The target was an unclassified Brachyspira protein, or possibly one domain of it.

Target sequence: MDLVTKYLDDHKIDFNILTESIITIWHNDTFFEILKDDTKYIIKTCNEELDFKVLETSFDVGNLIFKLAKILNYPI

Starting nanobody binder, numbered sequentially along the chain: QLQLVESGGGLVQAGGSLRLSCTASGSTNEMGWFRQGPGKEREFVAVILIIIGRMYYVDSVKGRFTISRDNAKNTLYLQMNSLKSEDTAVYYCAAIIRYYEYWDYWGKGTRVTVSS

Predicted starting complex, target first:
């Protein structure tokens, strides 16, 4: 997850590291979370009613950052 | 300076229950419980995101522990059910108050001992 937090920090995107496997992100008043298990990364968000949904699943950190950049509308 | 004060620790038999409390002196973004068992490193137990109420648990306590918060009292709770000897630890309340920060604010801890 170090590459993810470096990307977020480089672009001044608000985030917190909760655990080795959980990062929370606040961008344009929208909440996102990144979850890591042994095999994959999952990006989730919630709507204003706090209904959570999966936006993306990625099996490597490079693809994760690419998908995250598209979601947050930031360059890689 | 944010202060965190834990209470509710004690001696309990395996299978029993305890409720821990932590009162914060001011507003926080996230609050959580960590624990340190004898001869072990401090480990994550549970976190609540204050604004949206999202909760996270370490796998070993899922279904047994419940984190909750009383926003009016700035008080965090940990309901611990079905306690096991491996839950024996000093439990610490912790908080994050700003983005980009890690868990920077800690209570002094409350001791939980689970006897068999």
């Amino acid at each position: 997850m170090d590459l993810v937090t470096k990307y977020l920090d480089d672009h001044k995107i608000d985030f917190n590291i909760l655990t080795e496997s959980i990062i929370t992100i606040w961008h344009n008043d929208t909440f996102f979370e990144i979850l890591k298990d042994d095999t994959k990364y999952i990006i989730k968000t919630c709507n204003e009613e706090l209904d959570f949904k999966v936006l993306e699943t990625s099996f490597d950190v490079g693809n994760l950052i690419f998908k995250l950049a598209k979601i947050l509308n930031y360059p890689i | 300076q944010l202060q965190l004060v834990e209470s509710g620790g004690g001696l309990v038999q395996a299978g029993g229950s305890l409720r821990l409390s932590c009162t914060a002196s001011g507003s926080t973004n996230e609050m959580g419980w960590f624990r340190q068992g004898p001869g072990k490193e401090r480990e994550f137990v549970a976190v609540i995101l204050i604004i949206i109420g999202r909760m996270y648990y370490v796998d070993s306590v899922k279904g047994r522990f419940t984190i909750s918060r009383d926003n009016a009292k700035n008080t965090l709770y940990l309901q611990m059910n079905s306690l096991k000897s491996e839950d024996t630890a000093v439990y610490y309340c912790a908080a994050i108050i700003r983005y980009y920060e890690y868990w920077d604010y800690w209570g002094k801890g409350t001791r939980v001992t689970v006897s068999s």

All structures and binding outcomes below were predicted, not measured.

## Design 1

R54→W + R98→S + Y100→D replaced three binder residues. R54 had formed a salt bridge with target E33, the R98 backbone had hydrogen-bonded to target N16, and Y100 had lain along target K12–F15. With these changes, predicted affinity fell below that of the starting design. No reliable binding pose emerged, and no single change could be blamed.

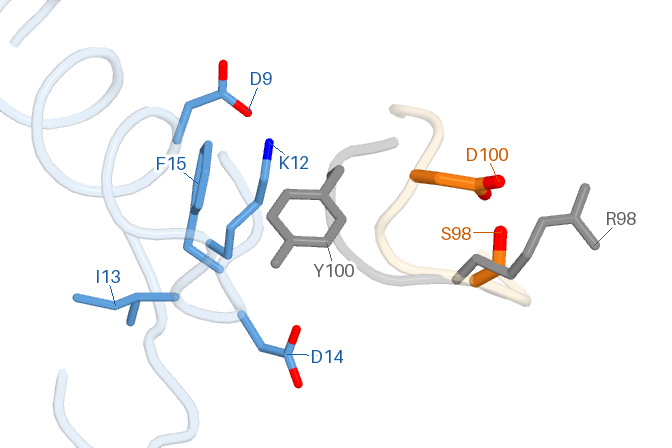
Y100→D and R98→S are overlaid on the earlier pose near target D9 and K12–F15, with old side chains gray, new ones orange and target residues blue. Here and below, any dashes link polar atoms that lie close in one sampled model; only those that persist from model to model count as bonds in the text.

## Design 2

R54→I + Y56→W + Y99→H replaced both binder partners of target E33, along with a tyrosine resting against target D14 and W26. This variant was expected to bind more weakly than the starting design. Its placement was uncertain, possibly because the polar contacts with target E33 were disturbed.

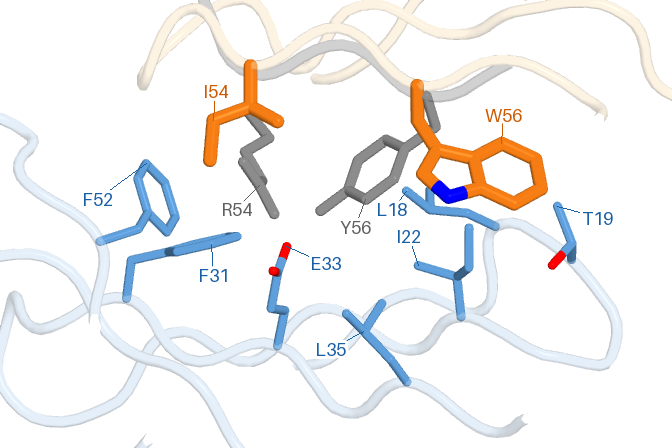
Y56→W and R54→I are overlaid on the earlier pose near target L18, I22, E33 and F52.

## Design 3

R54→K exchanged the arginine that paired with target E33, touched F52 and lay near K44. Modeling suggested looser binding than for the starting design. No dependable pose was found. Since lysine retained the charge, arginine's reach and broad hydrogen-bonding group probably mattered.

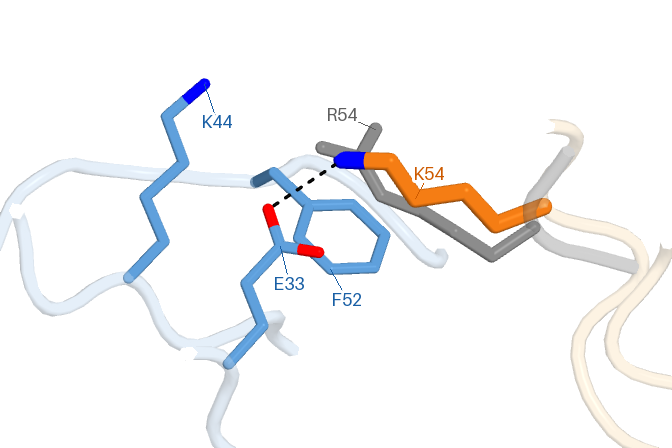
R54→K is shown with target E33, K44 and F52.

## Design 4

E30→N + Y102→E + W103→F altered one marginal contact and the binder's aromatic contacts with target I17 and L18. The predicted result was a loss of affinity. The variant could not be placed with confidence. Reduced hydrophobic packing was a plausible cause, although the changes were not separated.

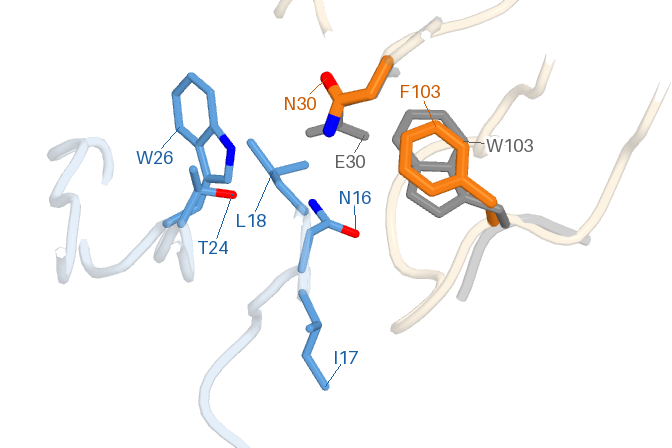
E30→N and W103→F are shown with target N16, I17 and L18.

## Design 5

I51→R replaced an isoleucine lying against target W26. The computed effect on binding was favorable, and this became the best design so far. Arginine touched the same residue, so the contacts did not explain the gain, though attraction to nearby target D29 may have helped.

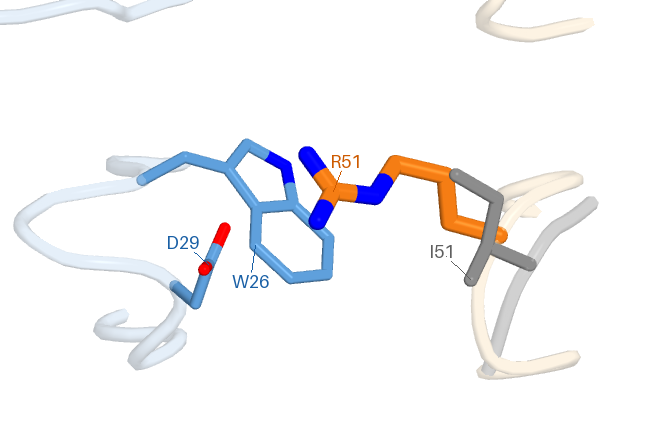
I51→R is shown with target W26 and D29.

## Design 6

E30→D shortened a side chain that only grazed target N16 and L18. Predicted affinity fell relative to the best design so far. Aspartate hydrogen-bonded to target N16, but the backbones of binder R98 and E101 stopped doing so, probably a poor exchange.

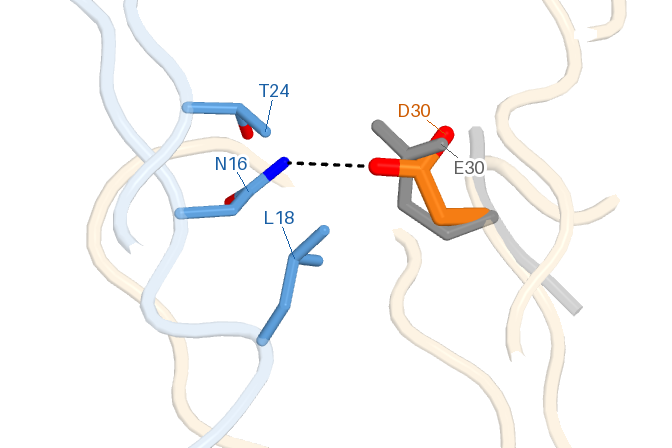
E30→D is shown with target N16, L18 and T24.

## Design 7

L49→V + Y56→F + E101→M altered three interface positions. L49 had touched target L18, T24 and F31; Y56 had touched target L18 and I22 and hydrogen-bonded to E33; and the E101 backbone had bonded to target N16. Binding was expected to be stronger than for the best design so far, and all three changes were carried forward.

V49 retained only target F31, F56 lay against target L18, I22 and E33, and M101 kept the backbone bond. Binder E30 gained contacts with target N16 and L18, while binder R98 lost its bond. The tyrosine hydroxyl appeared dispensable, but no change could be credited alone.

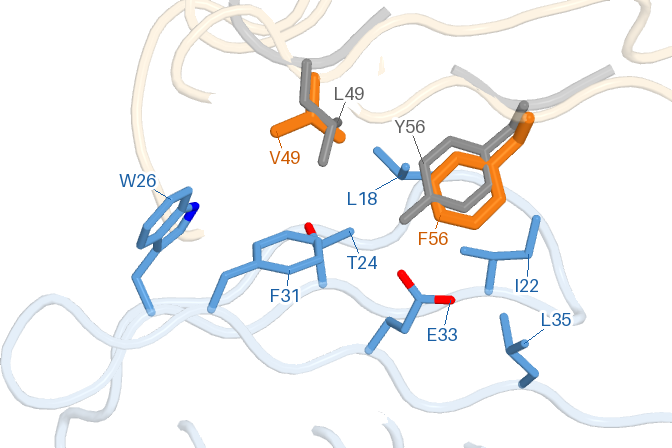
Y56→F and L49→V are shown with target L18, I22, F31 and E33.

## Design 8

I52→V trimmed a residue touching target W26, F31 and E48. The modeled complex suggested looser binding. Valine kept both aromatic contacts and traded target E48 for L50, while binder E30 and Y100 lost hydrogen bonds to target N16. The smaller side chain may have fitted this hydrophobic patch less well.

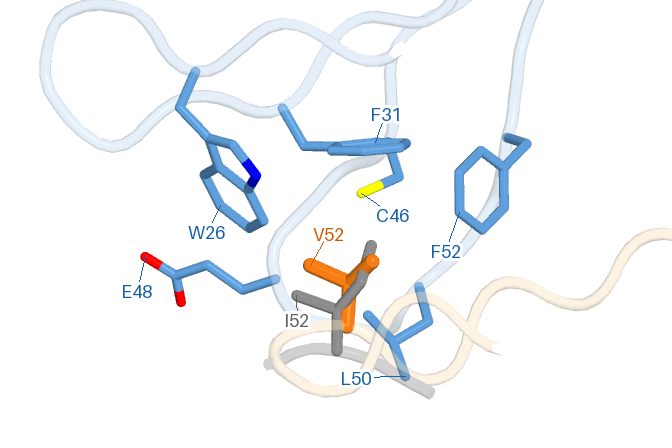
I52→V is shown with target W26, F31, E48 and L50.

## Design 9

Y99→N + Y102→M removed one ring from target D14 and W26 and another from target I17. An affinity loss was predicted. N99 no longer reached target W26, M102 only brushed target I17, and binder Y100 lost hydrogen bonds. At least one ring probably helped seat this binder loop.

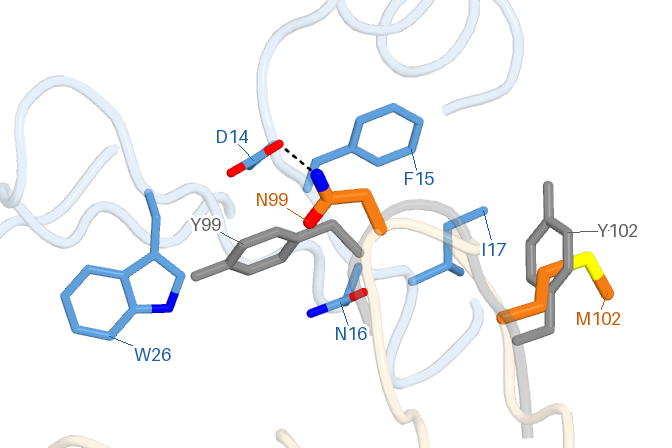
Y99→N and Y102→M are shown with target D14, I17 and W26.

## Design 10

I52→W enlarged the residue against target W26, F31 and E48. The predicted effect was strongly detrimental. Tryptophan touched target W26, F31, C46 and L50, but binder M101 lost its backbone bond to target N16. Its bulk may have shifted the binder, although the contacts did not explain so large a loss.

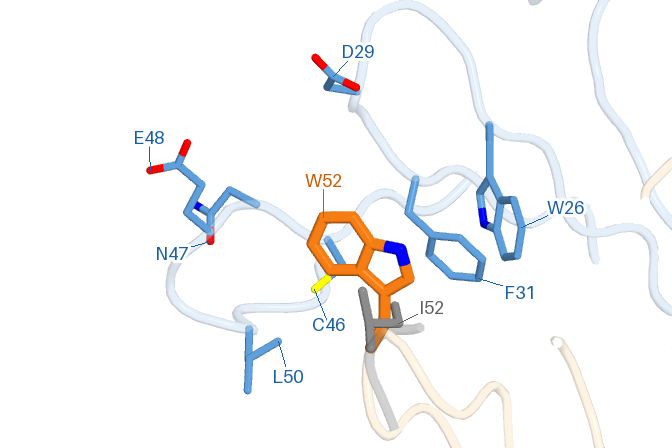
I52→W is shown with target W26, F31, C46 and L50.

## Design 11

I96→R + Y100→R replaced an isoleucine against target N16 and the tyrosine bound along target K12–N16. With this pair, predicted affinity fell. R96 formed a salt bridge with target D14 and bonded to the target F15 backbone, whereas R100 scarcely made contact. The two arginines may have competed for the same site.

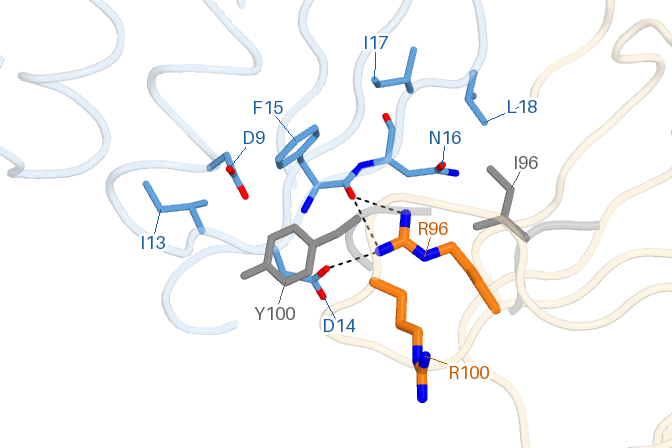
Y100→R and I96→R are shown with target D9, D14, F15 and N16.

## Design 12

R98→Q removed the charge from a residue that only skimmed target N16. Binding was expected to be on par with the best design so far, and the change was not kept. Glutamine was equally peripheral, suggesting that the charge contributed little.

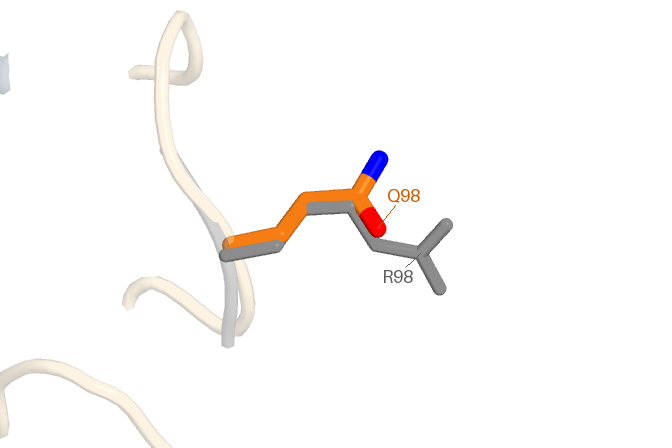
R98→Q is shown with no target residue near enough to draw.

## Design 13

R98→K kept the charge at the same marginal contact with target N16. The modeled complex suggested essentially unchanged binding, and arginine was retained. Lysine also made little contact, consistent with a tolerant position.

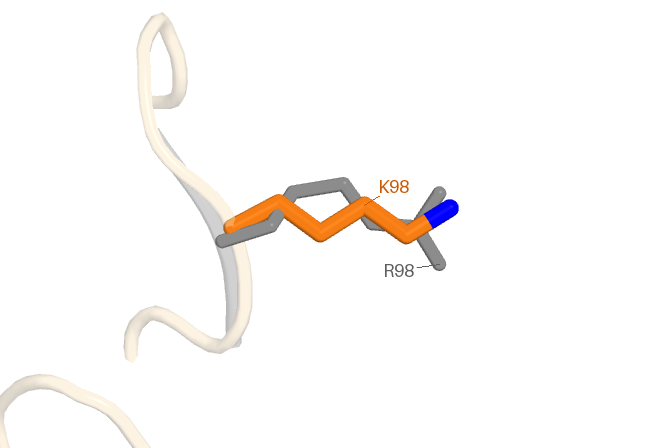
R98→K is shown with no target residue in drawing range.

## Design 14

Y100→R alone replaced the tyrosine that touched target I13–F15 and hydrogen-bonded to target K12, D14, F15 and N16. An affinity gain was predicted, and the change was carried forward. Arginine preserved the backbone pairing with target F15 and formed salt bridges with target D9 and D14. Positive charge probably suited this acidic patch, which implicated I96→R, alone or in combination, in design 11.

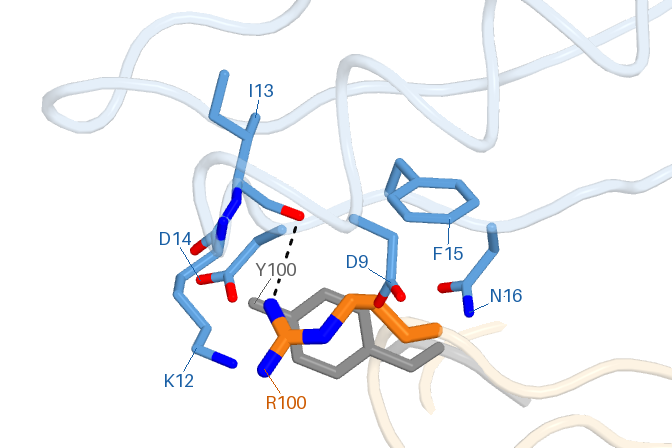
Y100→R is shown with target D9 and K12–N16.

## Design 15

E30→N + M101→E replaced a glutamate that touched target N16 and L18 and hydrogen-bonded to T24, and restored the original residue at binder position 101, whose backbone bonded to target N16. The computed effect was favorable, making this the best design so far.

N30 hydrogen-bonded to target N16 and kept the packing, and E101 retained the backbone bond, although binder R100 lost its salt bridge with target D14. Unlike aspartate, the neutral amide may have engaged target N16 without displacing other partners, but its contribution was not isolated.

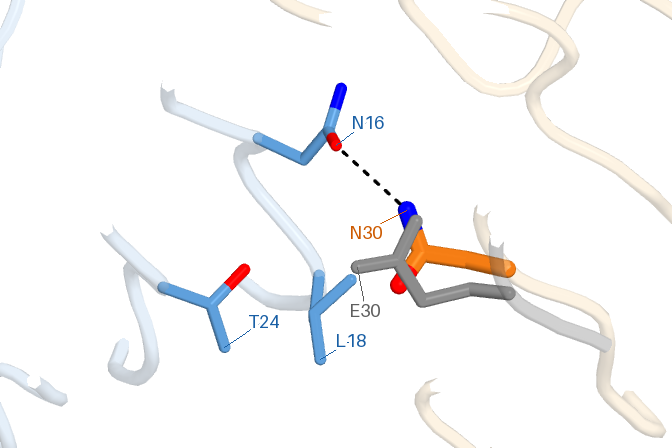
E30→N is shown with target N16, L18 and T24.

## Design 16

R54→H + Y99→W replaced the arginine that paired with target E33 and touched F31 and F52, and the tyrosine against target D14 and W26. Predicted affinity fell. W99 added contacts with target F15 and N16, but H54 offered target E33 only a hydrogen bond. Loss of arginine was the likelier cause, since every variant lacking R54 fared worse.

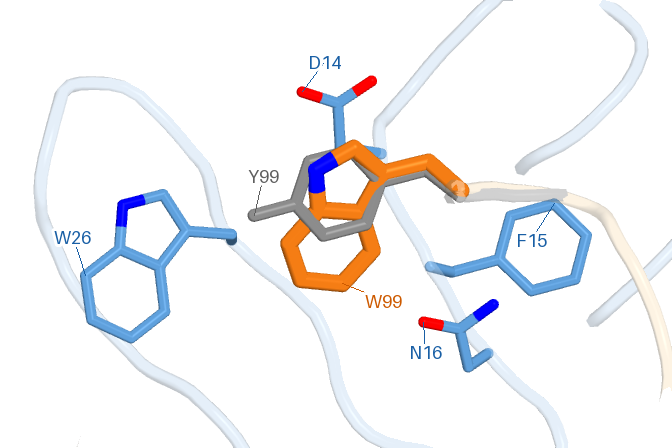
Y99→W is shown with target D14, F15, N16 and W26.

## Design 17

G53→M added a side chain where glycine had just brushed target L50. Binding was expected to match the best design so far, and the change was not kept. Methionine found no consistent target contact, which probably explained the neutral result.

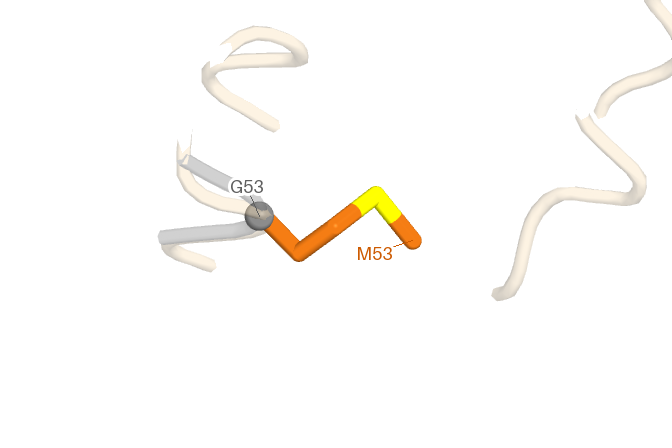
G53→M is shown with no target residue close enough to draw.

## Overall result

Design 15 was the best overall, with far stronger predicted binding than the start and a confidently modeled interface. It carried E30→N + L49→V + I51→R + Y56→F + Y100→R.

Final sequence: QLQLVESGGGLVQAGGSLRLSCTASGSTNNMGWFRQGPGKEREFVAVIVIRIGRMFYVDSVKGRFTISRDNAKNTLYLQMNSLKSEDTAVYYCAAIIRYREYWDYWGKGTRVTVSS

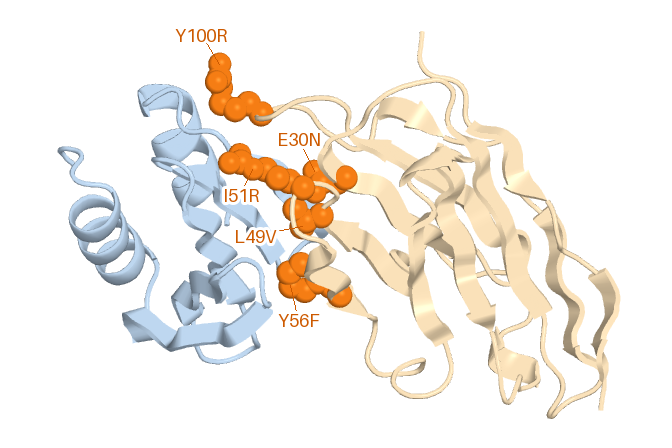
The final complex shows the target in pale blue, the binder in pale orange and side chains differing from the start as orange spheres.

The predictions favored a hydrophobic center bordered by arginines. Binder V47, V49, I52, F56 and W103 covered target L18, I22, W26 and F31, with binder Y99 and Y102 adding aromatic contacts. Binder R51, R54 and R100 paired with target D29, E33 and D9, respectively, and each was supported by a single-change comparison. Hydrogen bonds from binder N30 and the backbones of positions 98, 100 and 101 held the target strand at F15 and N16.

The predictions disfavored replacing binder R54, even with lysine, making I52 smaller or especially much larger, and placing aspartate at position 30. Combined changes also argued against removing the rings at 99 and 102 together, or pairing arginines at 96 and 100. Binder positions 53 and 98 tolerated the single changes tried but offered no predicted gain.